# A nanobody against Polycomb complex protein BMI-1-A

The starting design was a 124-residue nanobody with no confidently placed pose on its target, the Polycomb complex protein BMI-1-A. All structures and binding effects described here were computed rather than measured. Residues are numbered sequentially along each chain, not by an antibody scheme.

Target sequence: MSLLKMPLQQLNPHIMCVLCAGYLVDATTIIECLHSFCRSCIVKYLQSSHHCPVCDAEVHKTKPLLHIRPDRPLQDIVNKLVPGLVYDETQSPPGIRRKDRKRRHCSHR

Starting nanobody: QVQLVESGGGLVQAGGSLKVSCAASGRISRNNVMAWFRQAPGKEREFVSGIIGPGFTRYADSVKGRFTISRDNTKNTVSLQMDSLKPEDTAVYYCAAQRPGLPLTEDPEEYYYWGQGTQVTVSS

In silico complex, binder last:
Amino acid sequence: MSLLKMPLQQLNPHIMCVLCAGYLVDATTIIECLHSFCRSCIVKYLQSSHHCPVCDAEVHKTKPLLHIRPDRPLQDIVNKLVPGLVYDETQSPPGIRRKDRKRRHCSHR
Amino acid sequence: QVQLVESGGGLVQAGGSLKVSCAASGRISRNNVMAWFRQAPGKEREFVSGIIGPGFTRYADSVKGRFTISRDNTKNTVSLQMDSLKPEDTAVYYCAAQRPGLPLTEDPEEYYYWGQGTQVTVSS
Repeated sequence: MSLLKMPLQQLNPHIMCVLCAGYLVDATTIIECLHSFCRSCIVKYLQSSHHCPVCDAEVHKTKPLLHIRPDRPLQDIVNKLVPGLVYDETQSPPGIRRKDRKRRHCSHR
Repeated sequence: QVQLVESGGGLVQAGGSLKVSCAASGRISRNNVMAWFRQAPGKEREFVSGIIGPGFTRYADSVKGRFTISRDNTKNTVSLQMDSLKPEDTAVYYCAAQRPGLPLTEDPEEYYYWGQGTQVTVSS
């Protein structure tokens, strides 16, 4: 599938983390509902909730961290679509707005 | 269609407390992001606090430790408890909500649903 023919804005809901408002860093997927987040974001969220931030499905009654997994294929897609994600201090590529570039850095570290 | 209605604004002396509330009507799930922004005269609208899910919260640095956002999903209501108020907190406070699945962000341009605002005035 060629994602290069689509504007990045149409793809954003599928490659962004709702918790940090940035593109996925160390993409991590909840096994039960298949929603994905930055690893640091979902680990922090699950310390105070055992439910998915997107759909509210119960991840696990007592041990939610055992029910998330790294999602390398998704992270590879994100890295190809959004160059310079983690340490980008250059101008944004075409199709990325200035405010979108500033939000792309996951601030949870 | 979603409508947001703020309440609880008013006049309070510095050091005092005030609680503002936002009631959502229409199709807002408990997983929609909801946030508070404020706008003082002559300034741009700025992020105050936001909440997603049952209690994942974020605060602007200027209000951390003084303000507490909370959500009652059974009543579809978000509240902002404001303690240790300062004259600099004087502003119109706006409730905002995201479309489903969109992130908690500090950029007001990203929010689709807005209330009319409620005035908070902190006298010295």

## The CDR2 and CDR3 loops

For I52→G + R58→M + L104→F, the predicted binding outlook was negative. The mutations removed a branched side chain and a positive charge from CDR2 and put an aromatic ring in CDR3. Neither this design nor the start had a reliable pose, so contacts could not explain the decline.

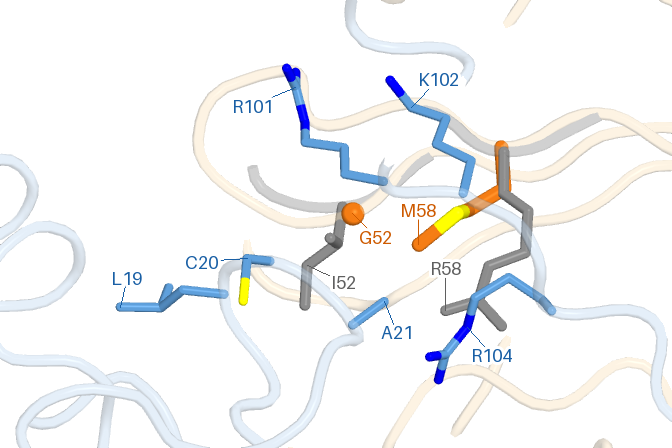
R58→M and I52→G near target L19, C20 and A21, with the old binder laid onto the new pose, old side chains in gray, new ones in orange and target residues in blue. Throughout, dashed lines are the polar contacts of just the one model drawn; the text follows the consensus of the predictions, so the two can differ.

The E110→Q variant was expected to bind about as well as the starting design. Replacing this CDR3 acid with an amide of similar size removed a charge but left the pose uncertain. The start remained the best design so far.

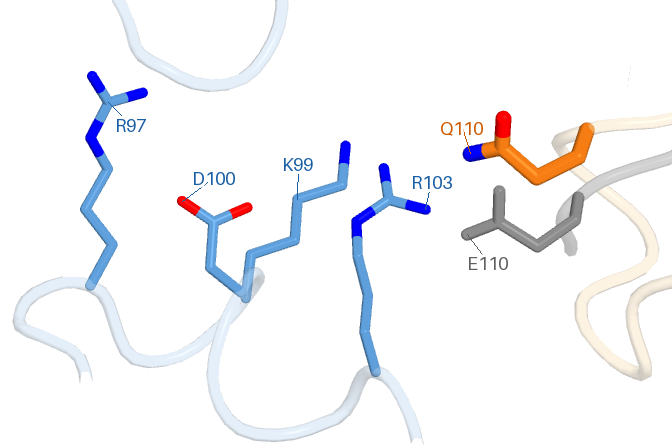
E110→Q with target R97, K99, D100 and R103.

After F56→L, the predicted affinity was lower. This CDR2 position stayed hydrophobic but lost its flat aromatic ring. The ring may have mattered, although without a dependable pose no contact could be held responsible.

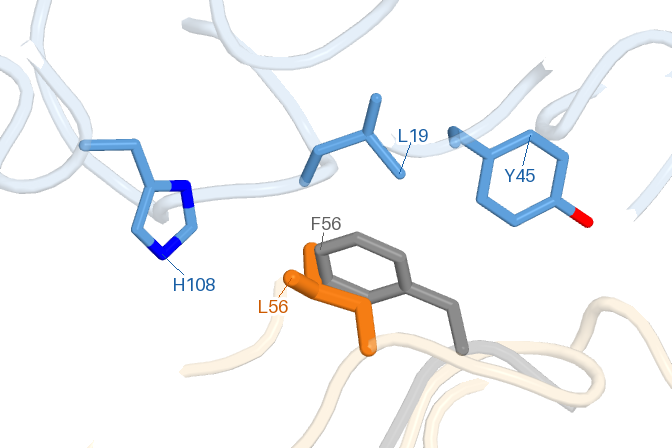
F56→L with target L19, Y45 and H108.

L102→G had a positive binding outlook in the prediction and became the best design so far. The nanobody now had a defined pose, in which G102 of CDR3 only grazed the target's V18. Glycine has no side chain and allows unusual backbone angles, so it may have let the loop settle in a way that leucine hindered.

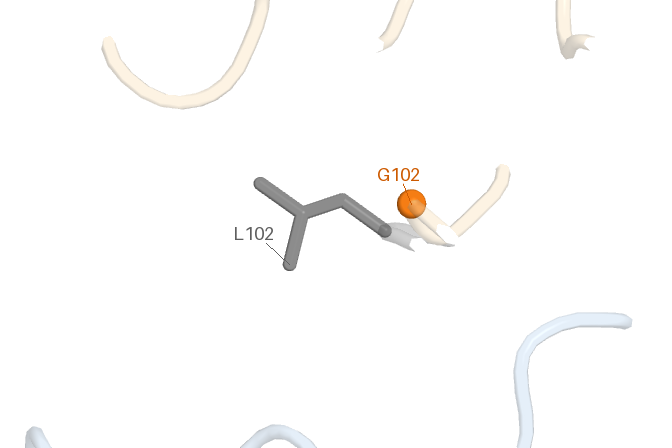
L102→G, with no target residue close enough to be drawn.

The F56→I + P103→F variant was predicted to bind far less tightly than the best design so far. The binder's F56 had rested against the target's L19, K44 and Y45, and its P103 against the target's V18 and A21. With both replaced, the pose became uncertain again. The lost ring, the lost rigidity of proline or the added bulk in CDR3 could each have contributed.

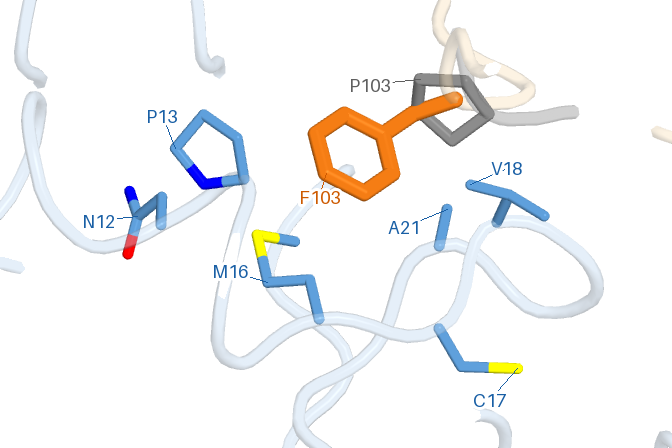
P103→F with target N12, P13, M16, C17, V18 and A21.

## CDR1 and the later stretch of CDR3

After N31→K, the modelled affinity was much lower. In CDR1, N31 had hydrogen-bonded to the backbone of the target's V54 and lain against V54 and D56. The lysine design had no dependable pose. Although the target's D56 might seem to invite a positive charge, a short amide probably fitted here better than a long, flexible side chain.

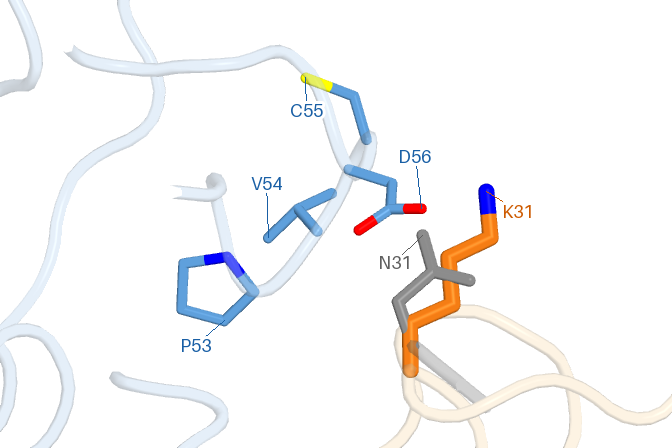
N31→K with target P53, V54, C55 and D56.

The computed binding outlook for T105→S + E110→T was positive, and both CDR3 mutations were carried forward. Serine brushed the target's A21 just as threonine had, and position 110 made no lasting contact before or after. The binder's N31 even lost its hydrogen bond to the target's V54, so the contacts did not account for the gain.

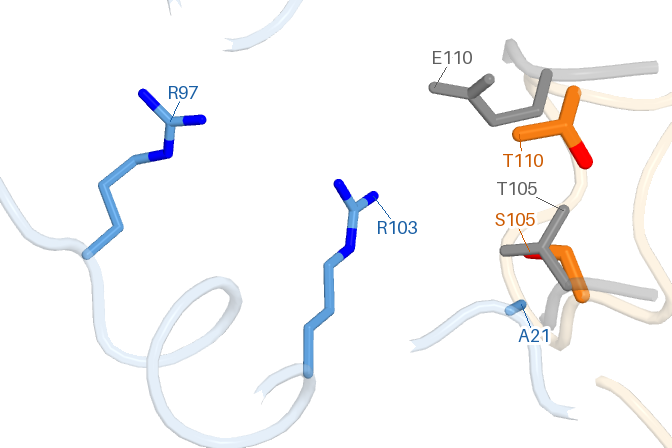
T105→S and E110→T with target A21, R97 and R103.

## The tip of CDR2 and the middle of CDR3

The G55→S variant was expected to bind more tightly, and it became the best design so far. Glycine had made no persistent contact, whereas serine hydrogen-bonded to S48 on a helix of the target. The small hydroxyl group plausibly supplied the gain, outweighing the lost packing between the binder's P54 and the target's Y45.

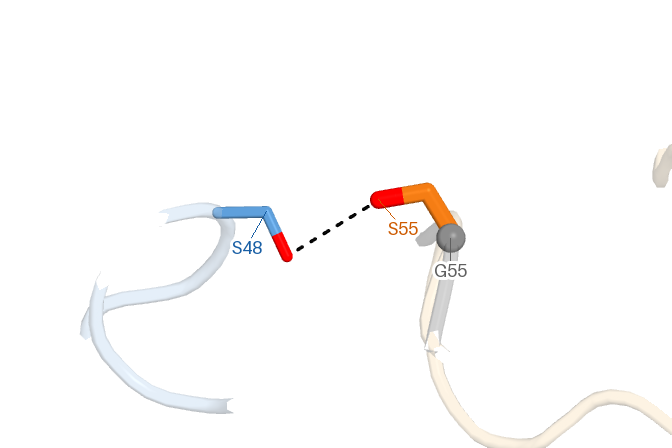
G55→S with target S48.

After F56→I + L104→I, the predicted affinity was far lower. The binder's F56 had covered the target's L19, K44 and Y45, while the backbone of L104 had hydrogen-bonded to that of the target's V18. No reliable pose remained. Isoleucine branches close to the main chain and might have fitted poorly at either position.

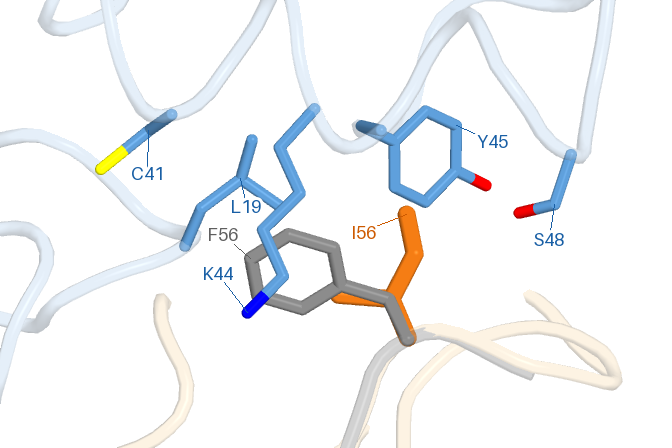
F56→I with target L19, C41, K44, Y45 and S48, the variant laid onto the earlier design's pose.

For the reversion G102→L, the modelled binding outlook was strongly negative. Leucine made only the same glancing contact with the target's V18 as glycine, so direct contacts offered no explanation. Glycine had now outperformed leucine in two backgrounds, which suggested an effect on the shape or freedom of CDR3.

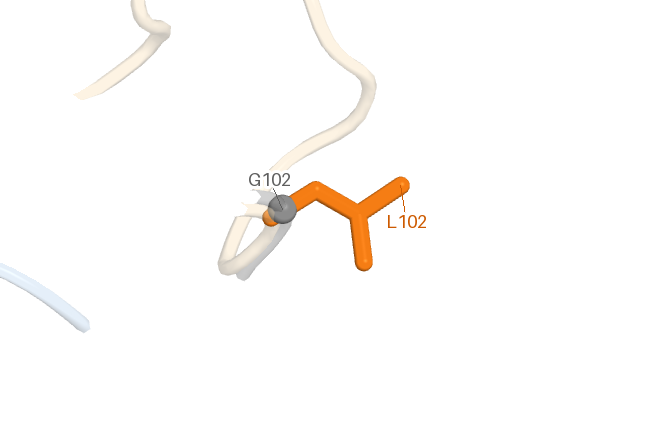
G102→L, with no target residue near enough to be shown.

## The flanks of CDR1 and CDR3

The N32→S + D107→G + Y112→D variant was predicted to bind more tightly, and all three mutations were kept. None of these positions had been in steady contact with the target, and afterwards only G107 lightly touched it, at G95. The pose shifted, however, adding packing of the binder's N31 on the target's P53, I52 on Y45 and P54 on S48. The benefit probably came from this reseating, which could not be assigned to any one mutation.

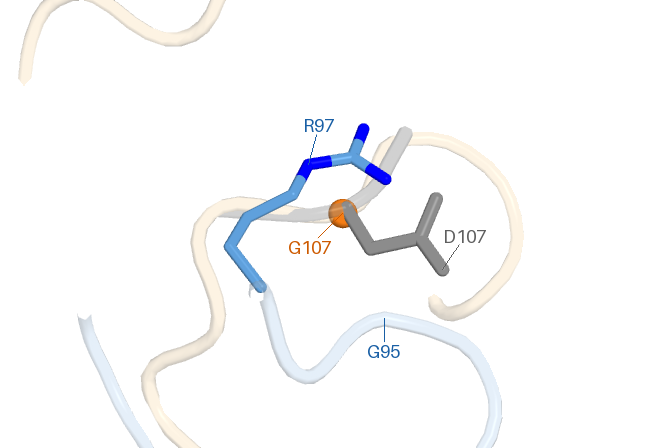
D107→G with target G95 and R97, the old binder laid onto the new pose.

## The loops facing the target's V18 and Y45

After F56→A + G101→A + G102→Y, the computed affinity was much lower. The binder's F56 had lain against the target's L19, C41, K44 and Y45. Both glycines had skimmed the target's V18, and G101 also P53 and V54. The mutations stripped a large side chain from CDR2 while adding bulk to a flexible stretch of CDR3, and either change might explain why the pose became uncertain.

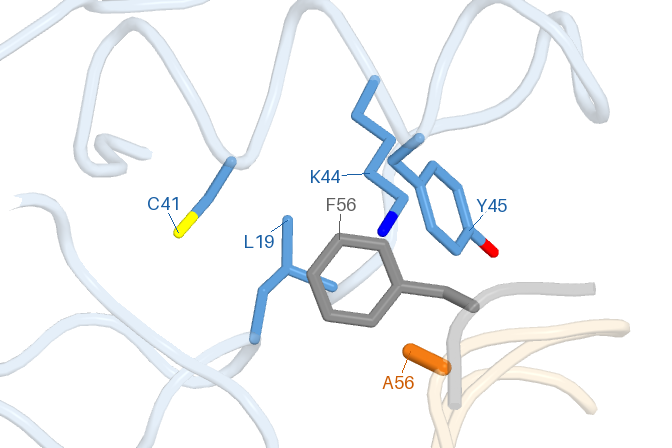
F56→A with target L19, C41, K44 and Y45.

L104→I on its own had a strongly negative predicted binding outlook. The backbone hydrogen bond to the target's V18 survived, but the pose moved: the binder's I52 lost its packing on the target's L19, while R58 came to rest on the target's C20. Because leucine and isoleucine are isomers, shape was the likely cause. The earlier branch point may have changed how CDR3 sat, with consequences that reached CDR2.

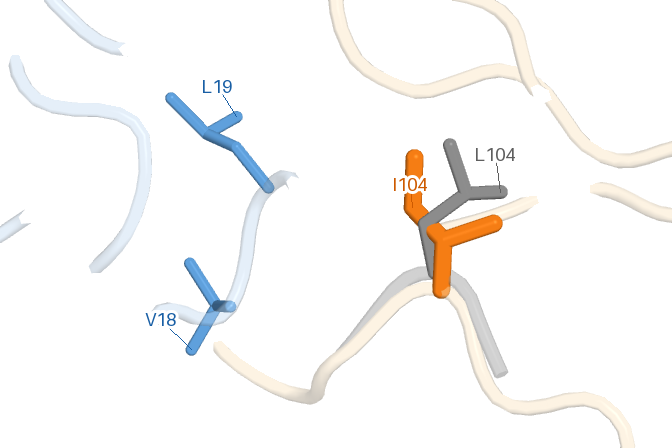
L104→I with target V18 and L19.

The S55→P + G107→L variant was expected to bind far less tightly than the best design so far. Proline packed against the target's Y45 and S48 but could not replace serine's hydrogen bond to S48. Leucine reached the target's R98, where glycine had only brushed G95, and the binder's I52 lost its packing on the target's Y45. The new contacts apparently did not repay these losses, though the two mutations could not be judged separately.

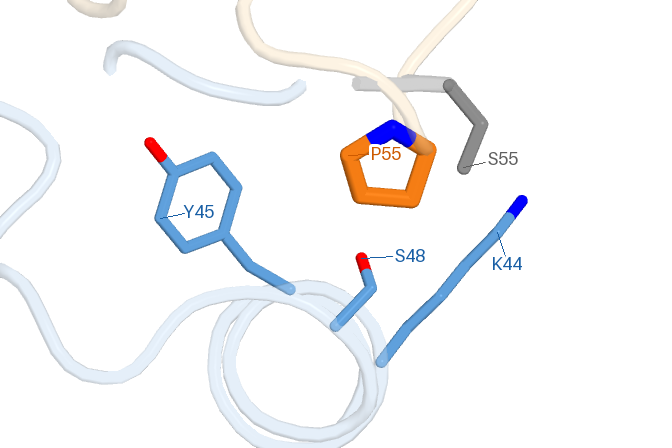
S55→P with target K44, Y45 and S48.

After F56→Y + G102→I, the modelled affinity was far lower. Tyrosine met the same target residues as phenylalanine, namely L19, C41, K44 and Y45, while isoleucine lost glycine's slight contact with V18. The pose shifted, and the binder's N31 gained a hydrogen bond to the backbone of the target's P53 but left D56. The binder's I52 also parted from the target's Y45. A penalty for filling position 102 would agree with the leucine results, but tyrosine's extra hydroxyl could also have contributed.

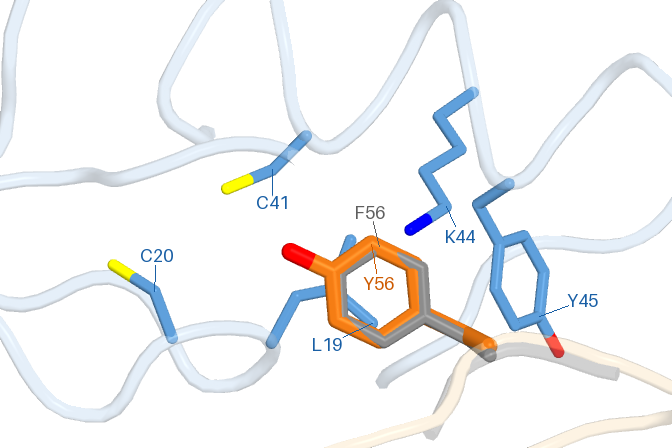
F56→Y with target L19, C20, C41, K44 and Y45.

For G53→D + P103→S + S105→Y, the computed binding outlook was strongly negative. The binder's G53 had grazed the target's Y45, P103 had packed on V18, and S105 had lightly touched A21, G95 and I96. The variant could not be placed with confidence. Enlarging two small residues near the target may have crowded the interface, and removing the proline may have loosened CDR3.

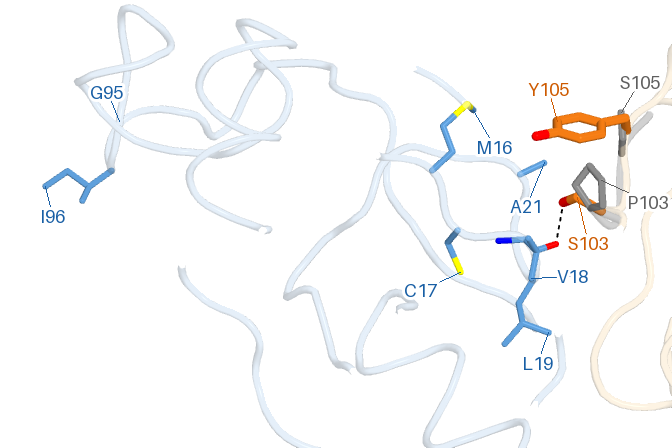
P103→S and S105→Y with target M16, C17, V18, L19, A21, G95 and I96.

## The assembled interface

The best design overall carried N32→S + G55→S + L102→G + T105→S + D107→G + E110→T + Y112→D. It had a confidently modelled interface and was predicted to bind far better than the start.

Final nanobody: QVQLVESGGGLVQAGGSLKVSCAASGRISRNSVMAWFRQAPGKEREFVSGIIGPSFTRYADSVKGRFTISRDNTKNTVSLQMDSLKPEDTAVYYCAAQRPGGPLSEGPETYDYWGQGTQVTVSS

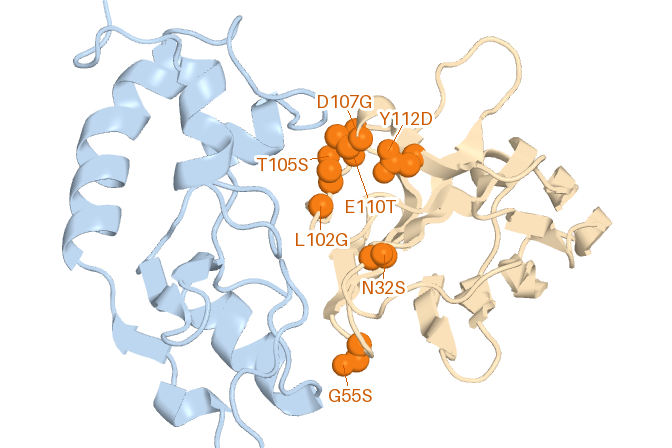
The whole final complex, with the target in pale blue, the binder in pale orange and the side chains that differ from the start as orange spheres.

## What the target wants from a binder

The predictions favored hydrophobic packing by CDR2, edged with polar contacts. The binder's F56 covered the target's L19, C41, K44 and Y45, with I52 alongside on L19 and Y45. Every design that replaced F56 fared worse, although only leucine was tested alone. Nearby, the binder's P54 rested on the target's S48 and S49, the small hydroxyl of S55 bonded to S48, and R58 bonded to the backbone of the target's C20.

In CDR1, the predictions favored a short amide at N31, which packed on the target's P53 and D56 and bonded to the backbone of V54. The binder's R30, never varied, formed a salt bridge with the target's D56 and a hydrogen bond with H51. In CDR3, they favored glycine at 102, followed by P103 packing on the target's V18 and L104 pairing with its backbone.

The changes to avoid, by the same predictions, were a bulky residue at binder position 102, lysine at 31, isoleucine at 104 and loss of phenylalanine at 56. The shape of CDR3 appeared to matter even where its side chains hardly reached the target.